Editing a minibinder against an acyl-CoA thioesterase

The target is an acyl-CoA thioesterase from an unclassified member of the Bacillota, possibly just one domain of it.

Target sequence: MREITGVHRLRVRYNEADSMGVTYYANYLNWFTLGRTELLRDLGLPYAQLERAGLLLPVLEVHCRYLAPTAYDDPIRIETTLANLSRTRMGFRYRVYLETGPERLAAEGSTEHAFVDRHLRPIDVKKHFPAVWQRLSELVGS

Starting minibinder: MRVRVRELGPDQLELTIRFSWEYIREHGFLTAAQLARILREARGYFPWPVRITVDEERGLVAVRRLPS

This is the structural model for those sequences.
């Protein structure tokens, strides 16, 4: 399948750094969520629209390698890739780069998500949300 | 639920969290408070002393390395 990568940039916020100016490790997980949210928005499938339609995407698995600290006001680039798609699952990969000079990989990881309805029951997205499935399938070439 | 932490080097670690269907059905979406609880229970697996905090207003969880 074709992988699709989105890019989002931010600066490390004051509340995202400790008293020594170093980013809390868990903030990278929040940045993964940001990247995933913005990628889906760029693809015309914003989370808010999916949730209003009754399609929810709970996380089944999170993996994160914390490779370098970041500091307040550091320029950060988040690359989010839609890497896996099936009728029941969607998977994303992430790379977080520190751009204070020669770029440096600060974190990388992945998330795996299930398609569920409002009652948190696993569903077949092609069957229950065919327009969403068609859009995703066309994007990844499946 | 399973949590694994592996030291990769100085100031580098790998975190994996796998959620069971029973957990998802019981708790719905993972909240910041629940993630913080999970990480606090896994605190002994971190290669350094850590503080786990939650900002409930923003829904953020932080793992902060403490000075030794």
């Amino acid at each position: 399948m074709r992988e699709i990568t989105g890019v989002h940039r931010l600066r490390v916020r004051y509340n995202e750094a400790d008293s020594m100016g170093v980013t809390y490790y868990a903030n990278y997980l929040n940045w993964f969520t940001l990247g995933r949210t913005e990628l889906l928005r760029d693809l015309g499938l914003p989370y808010a629209q999916l949730e209003r339609a009754g399609l929810l995407l709970p996380v089944l698995e999170v993996h994160c390698r914390y490779l370098a600290p970041t500091a307040y006001d550091d320029p950060i680039r988040i690359e989010t890739t839609l890497a896996n798609l099936s009728r029941t699952r969607m998977g994303f990969r992430y790379r977080v780069y520190l751009e204070t000079g020669p770029e440096r990989l600060a974190a990388e990881g992945s998330t795996e998500h299930a398609f569920v309805d409002r009652h948190l029951r696993p569903i077949d997205v092609k069957k229950h949300f065919p327009a969403v499935w068609q859009r995703l399938s066309e994007l990844v070439g499946s | 639920m399973r949590v694994r932490v592996r030291e990769l080097g100085p100031d580098q670690l790998e975190l994996t969290i796998r959620f069971s269907w029973e957990y998802i059905r019981e708790h719905g979406f993972l909240t910041a408070a629940q993630l913080a609880r999970i990480l606090r229970e896994a605190r002994g697996y971190f290669p350094w002393p850590v503080r786990i905090t939650v900002d409930e207003e923003r829904g953020l969880v932080a793992v902060r390395r403490l000075p030794s």

Every structure and outcome here is a computed prediction, and real binding may differ.

1. We begin with the starting binder as our template, the best design so far. Glutamine goes in place of its Leu8, which rests on the target's Arg65, and asparagine in place of Thr16, which grazes target residues Glu61 to His63. This binder is predicted to underperform the template. The model cannot place it reliably, and either edit could be responsible.

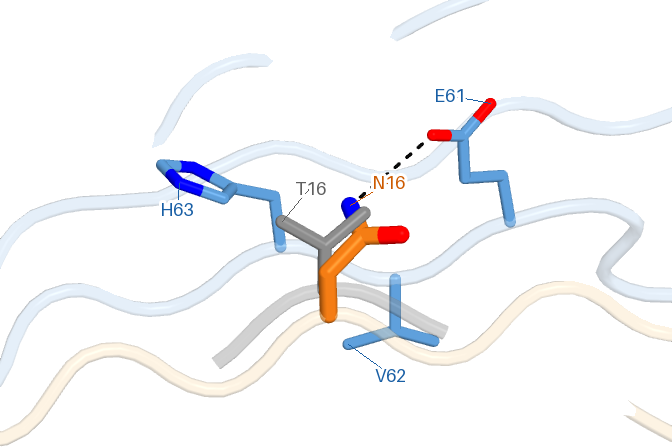
Asparagine in place of Thr16, with the old side chain gray, the new one orange and the target's Glu61, Val62 and His63 blue. These views use one predicted model apiece and draw its polar contacts as dashes; a bond that most other predictions lack is treated as absent in the text.

2. Next comes isoleucine in place of Glu14, a second-strand residue that hydrogen-bonds to the target's His63 and lies against His63 and Arg65. The edit presumably makes binding inferior to the template's. No dependable pose emerges. Isoleucine cannot hydrogen-bond through its side chain, which may matter on this polar patch.

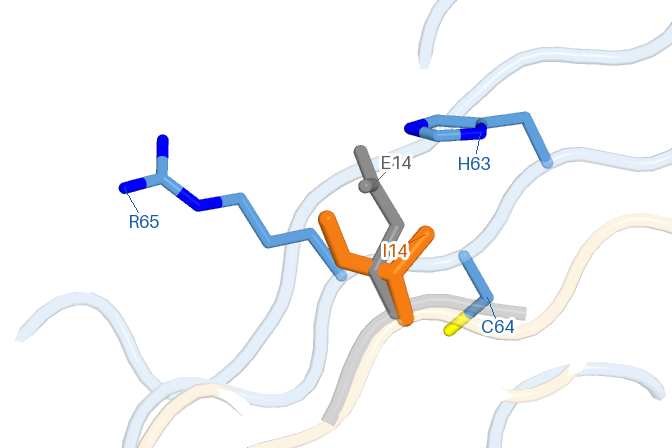
Isoleucine in place of Glu14, beside the target's His63, Cys64 and Arg65.

3. Now we try methionine in place of Trp21, whose rings extend from the first helix over the target's Leu60, Ala114, Val116 and Pro122. The prediction is a hit comparable to the template, which we retain. The pose is uncertain, so we cannot tell whether methionine fills the same hydrophobic site.

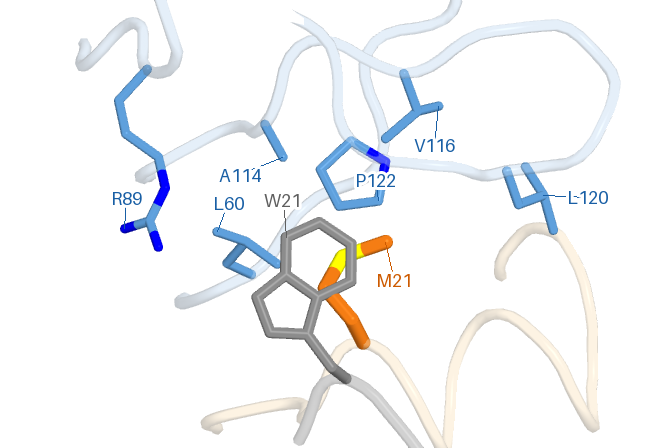
Methionine in place of Trp21, near the target's Leu60, Ala114, Val116 and Pro122.

4. Here is tryptophan in place of Arg64, which forms a salt bridge from the fourth strand to the target's Asp18. We expect this binder to trail the template. Its position on the target is unresolved; perhaps a broad, rigid ring fits poorly against this target loop.

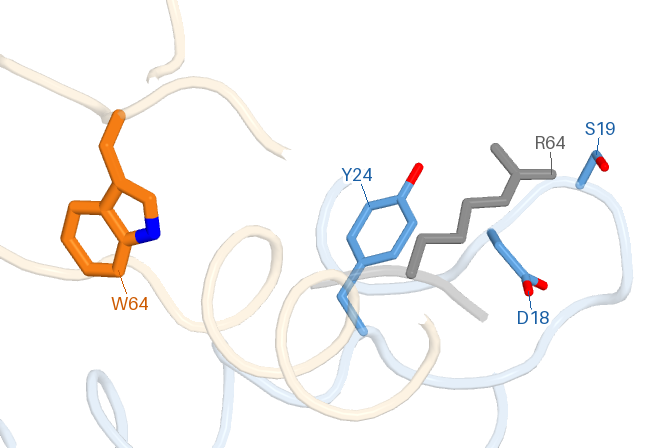
Tryptophan in place of Arg64, laid onto the earlier design's pose, near the target's Asp18, Ser19 and Tyr24.

5. We put tyrosine in place of Arg25, a first-helix residue that only brushes the target's Leu120. In modelled binding, this leaves the design inferior to the template. It has no trustworthy pose, and so faint an original contact does little to explain the loss.

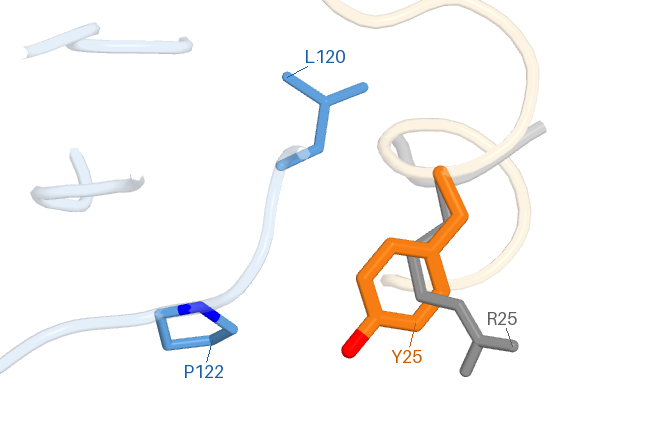
Tyrosine in place of Arg25, near the target's Leu120 and Pro122.

6. This design has phenylalanine in place of Gln12 and threonine in place of Leu15. Gln12 leans on the target's Leu67 and hydrogen-bonds to its backbone, while Leu15 pairs backbones with the target's Cys64 and sits against Tyr66. The result is a weaker predicted hit than the template, without a settled pose. Losing either glutamine's polar group or leucine's hydrophobic reach could account for it.

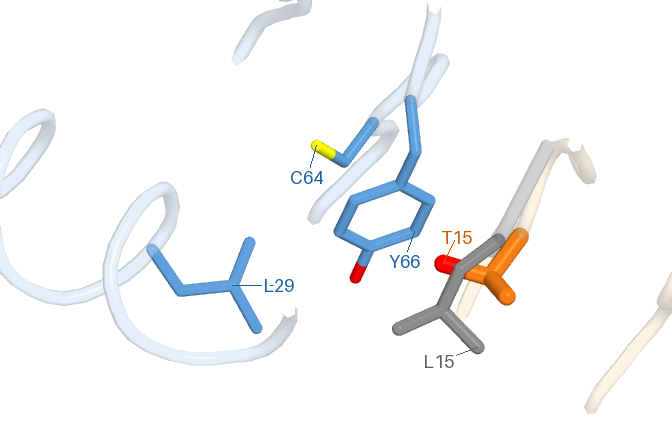
Threonine in place of Leu15, near the target's Leu29, Cys64 and Tyr66.

7. Consider phenylalanine in place of Arg18, which lies along the target's Glu61 and forms a salt bridge with it. This binder is predicted to fall short of the template. The model is unsure where it sits, but a neutral ring is probably a poor substitute for a positive charge opposite glutamate.

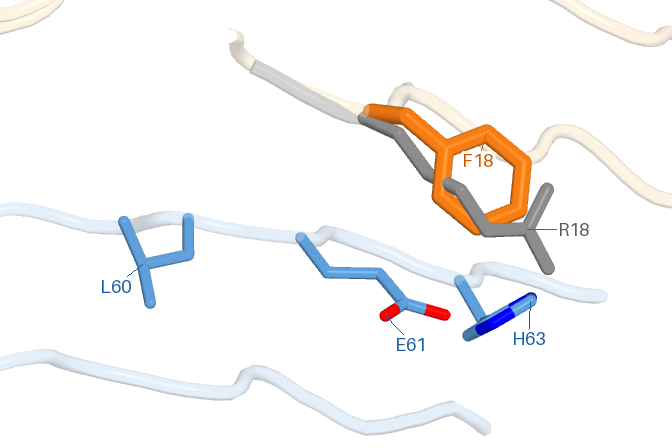
Phenylalanine in place of Arg18, near the target's Leu60, Glu61 and His63.

8. We turn to methionine in place of Phe29, a loop residue resting on the target's Leu56 and Pro58. The edit presumably makes the binder far superior to the template, and this design becomes the new template. Met29 contacts the target's Leu57 and Pro58, and the binder's Pro67 now meets the target's Val22. A flexible hydrophobic chain may follow this surface more easily than a rigid ring, letting the whole binder settle.

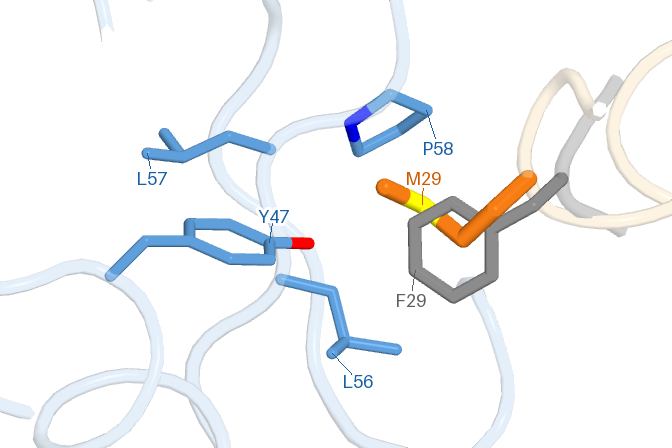
Methionine in place of Phe29, near the target's Leu56, Leu57 and Pro58.

9. Now phenylalanine goes in place of Trp21, over the target's Leu60 patch, threonine in place of Val61, whose backbone hydrogen-bonds to the target's Asn30, and leucine in place of Ala62, which touches the target's Tyr24. The predicted hit is far weaker than the template. The binder shifts, Phe21 misses the target's Val116, and neither Thr61 nor Leu62 holds a steady contact. Binder residues Asp11, Met29 and Leu60 also lose their respective contacts with Tyr25, Leu57 and Asn30. Crowding at position 62 is plausible, though no edit is isolated.

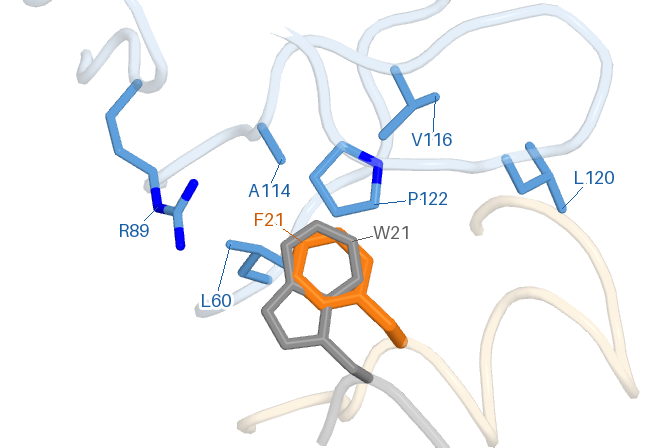
Phenylalanine in place of Trp21, near the target's Leu60, Ala114, Val116 and Pro122.

10. Here we have arginine in place of Gln34, a second-helix residue with no lasting target contact, and glutamate in place of Arg64, now lying against the target's Asp18 and Tyr24. This binder is predicted to outperform the template, and both edits go forward. Glu64 rests on the target's Val22 and Tyr24, while Arg34 stays out of contact. The binder's Met29 trades Leu57 for Leu56, and its Ile24 leaves the target's Pro58. Position 64 evidently needs no positive charge, but the contacts do not explain the gain.

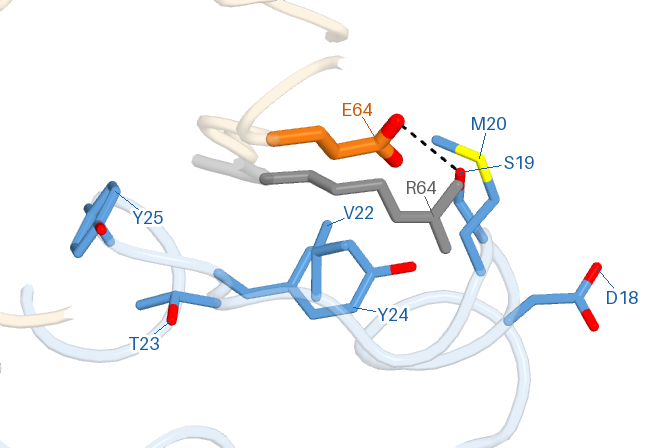
Glutamate in place of Arg64, near the target's Asp18, Val22 and Tyr24.

11. We combine phenylalanine in place of Gln12, the partner of the target's Leu67, with alanine in place of Gly59, which skims the target's Asn30, and isoleucine in place of Ala62, against the target's Tyr24. Binding is presumably far inferior to the template's. No reliable pose is found. Phe12 and a larger residue at 62 have each appeared in a losing design before, which casts suspicion on both without separating them.

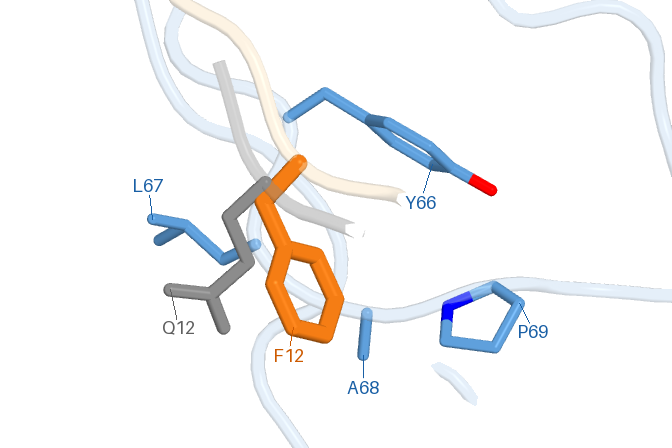
Phenylalanine in place of Gln12, near the target's Tyr66, Leu67 and Pro69.

12. Next is glutamate in place of Leu15, the residue paired with the target's Cys64 and nestled against Tyr66. We get a far weaker predicted hit than the template, and no convincing placement. This lone edit suggests that the site wants a hydrophobic side chain, since tucking a polar group against the target costs it contact with water.

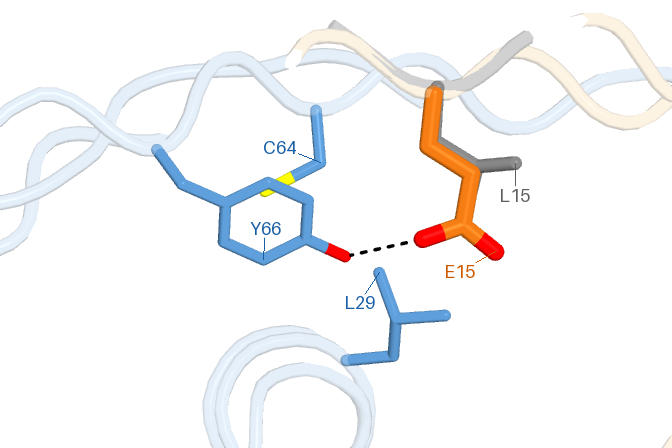
Glutamate in place of Leu15, near the target's Leu29, Cys64 and Tyr66.

13. This binder carries tryptophan in place of Leu13, arginine in place of Trp21 and phenylalanine in place of Trp48. Leu13 pairs with and lies against the target's Tyr66, Trp21 covers its Leu60 patch, and Trp48, in a loop, touches its Tyr25. The design is expected to underperform the template by a wide margin. Its pose is indeterminate. Extra bulk at 13 and a charge on the hydrophobic patch are both reasonable suspects.

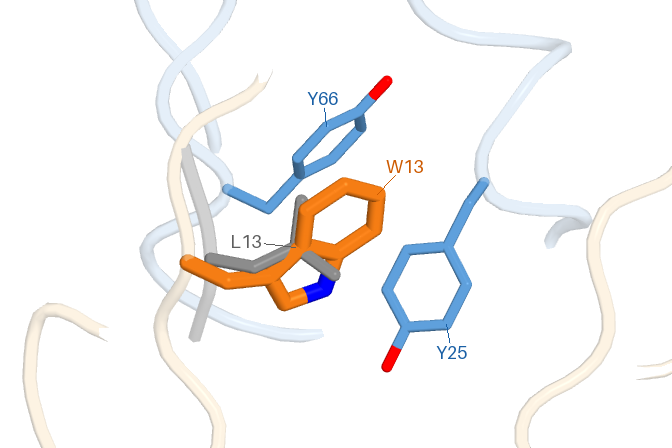
Tryptophan in place of Leu13, near the target's Tyr25 and Tyr66.

14. Now tyrosine goes in place of Leu13, beside the target's Tyr66, and glycine in place of Leu39, a second-helix residue that makes no regular target contact. In predicted binding, the pair leaves the design far inferior to the template. Again the model cannot position it with confidence. A ring may crowd position 13, but glycine could equally destabilize the binder's own helix.

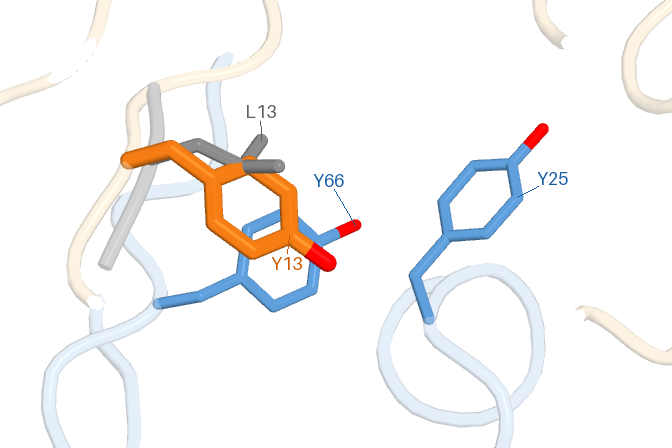
Tyrosine in place of Leu13, near the target's Tyr25 and Tyr66.

15. We put serine in place of Arg43 and glutamine in place of Tyr45, both second-helix positions without steady target contact, and lysine in place of Glu64, which touches the target's Val22 and Tyr24. The prediction is a stronger hit than the template, so all three edits are kept. Lys64 retains only Tyr24, the binder's Ile24 returns to the target's Pro58, and the helix edits make no lasting contact. Lysine may suit the acidic target loop nearby, but no salt bridge appears, and the gain could come from the helix.

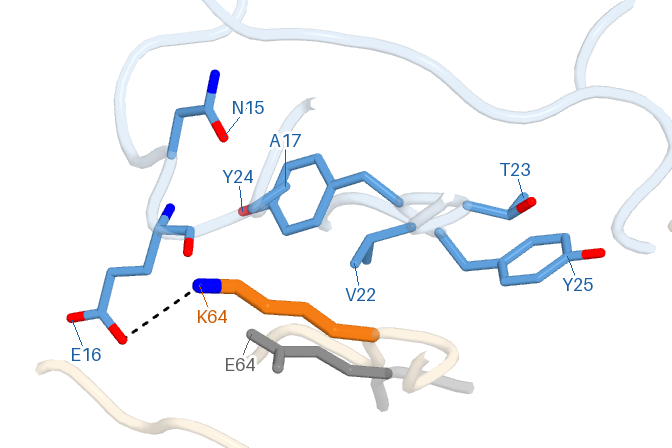
Lysine in place of Glu64, near the target's Glu16, Val22 and Tyr24.

16. Here is phenylalanine in place of both Leu8 and Trp48, which touch the target's Arg65 and Tyr25 respectively, with threonine in place of Glu14. That glutamate lies against the target's His63 and Arg65, hydrogen-bonding to the first and now salt-bridging to the second. This binder is predicted to roughly match the template, which stays. Phe8 reaches Leu67 as well as Arg65, and Phe48 holds Tyr25. Thr14 keeps the packing but loses the polar links, while the binder's Thr16 picks up a hydrogen bond to His63, perhaps compensating.

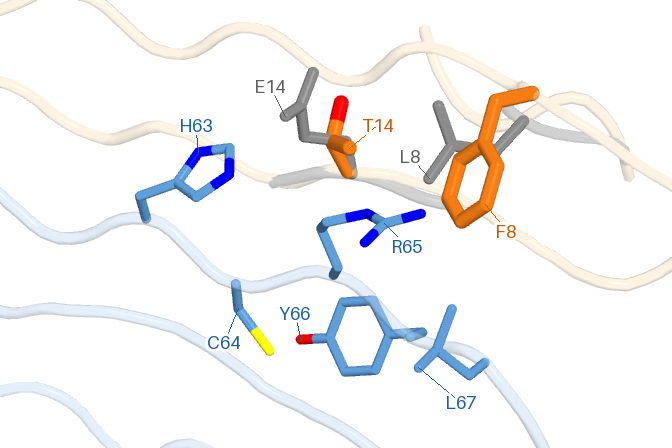
Threonine in place of Glu14 and phenylalanine in place of Leu8, near the target's His63, Arg65 and Leu67.

17. We try isoleucine in place of Asp55, a third-strand residue that scarcely reaches the target's Tyr14. The edit presumably makes binding inferior to the template's. Ile55 meets the target's Tyr24, but the binder's Leu13 moves from Tyr66 to Tyr25, its Asp11 loses a backbone hydrogen bond to Tyr25, and its Ile24 leaves Pro58. The new contact seems to come at the expense of established ones.

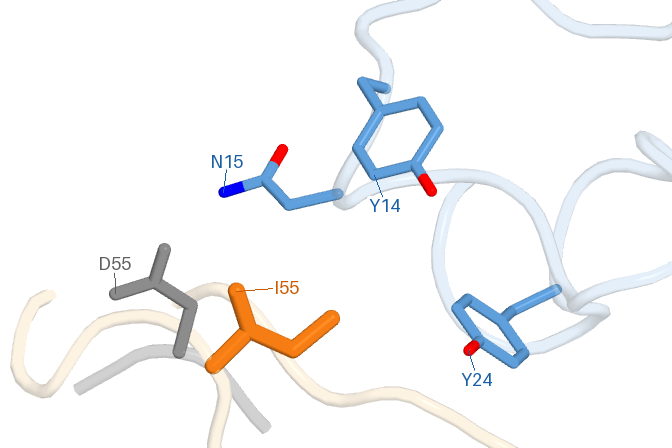
Isoleucine in place of Asp55, near the target's Tyr14, Asn15 and Tyr24.

18. This design has glutamine in place of Leu15, against the target's Cys64 and Tyr66, and tryptophan in place of Arg25, at the fringe of the target's Leu120. It is a far weaker predicted hit than the template. Gln15 keeps the backbone pairing and hydrogen-bonds to the target's Tyr28, but lets go of Tyr66. Trp25 rests on Leu120 and hydrogen-bonds to its backbone, and the binder's Thr16 meets the target's Glu61. The added contacts apparently do not compensate, and either edit may hurt, since a polar residue at 15 and a ring at 25 each fared poorly alone.

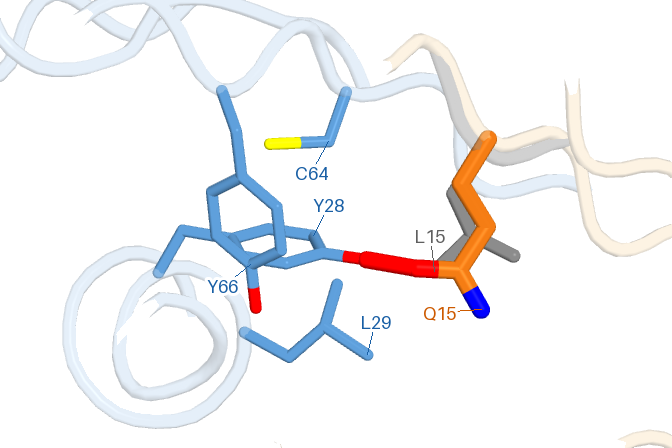
Glutamine in place of Leu15, near the target's Tyr28, Cys64 and Tyr66.

19. Here is leucine in place of Arg51, a third-strand residue with no persistent target contact. This binder is expected to perform about as well as the template, which we keep. Leu51 also makes no steady contact, probably explaining the indifference, although the binder's Val63 gains a backbone hydrogen bond to the target's Ala26.

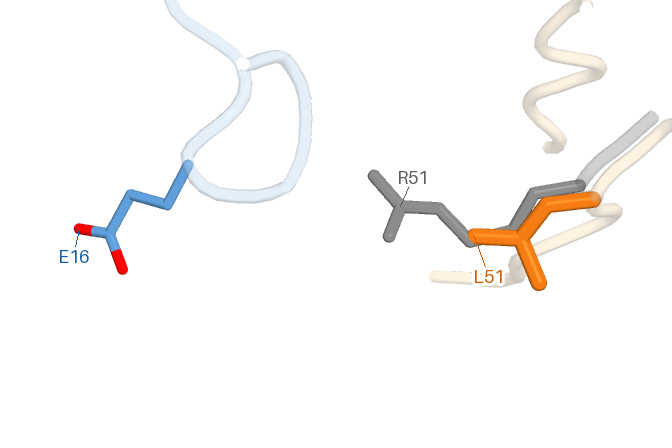
Leucine in place of Arg51, near the target's Glu16.

The best overall is design 15, carrying Met29, Arg34, Ser43, Gln45 and Lys64. It is predicted to bind far better than the starting binder, and the model is confident of its interface.

Final sequence: MRVRVRELGPDQLELTIRFSWEYIREHGMLTAARLARILREASGQFPWPVRITVDEERGLVAVKRLPS

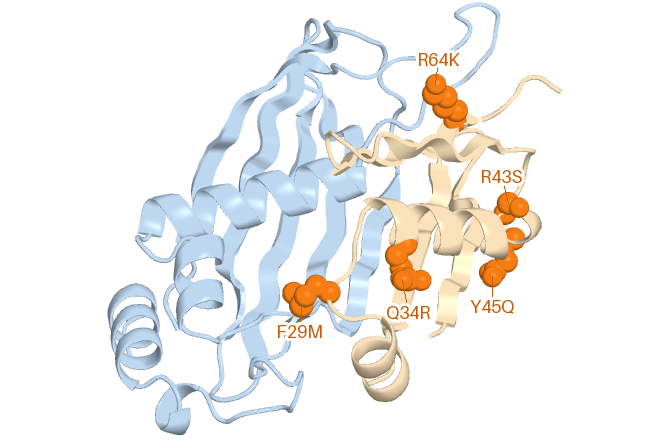
The final complex, with the target pale blue, the binder pale orange and the side chains that differ from the start as orange spheres.

So what does this target want? The predictions favor backbone pairing along two stretches: binder residues 13, 15, 17 and 19 with the target's Tyr66, Cys64, Val62 and Leu60, and binder residues 63 and 65 with its Tyr25 and Thr23.

Among the binder's side chains, they favor leucine at 13 and 15 against the target's Tyr66, arginine at 18 opposite Glu61, and a polar residue at 14 facing His63 and Arg65. Position 21 appears to want a large hydrophobic residue over the Leu60 patch, and an aromatic ring serves at 48 against Tyr25. The clearest gain comes from flexible methionine at 29, beside Pro58. Near the target's Tyr24, the best design has small alanine at 62 and lysine at 64, though glutamate is also accommodated there.

The predictions argue against polar residues at 15, isoleucine at 14 or 55, and aromatic rings at 18, 25 or 64. Rings at 12 or 13 and extra bulk at 62 are also suspect, though tested only alongside other edits. An added contact is not in itself a predicted gain, especially when it displaces one the binder already has.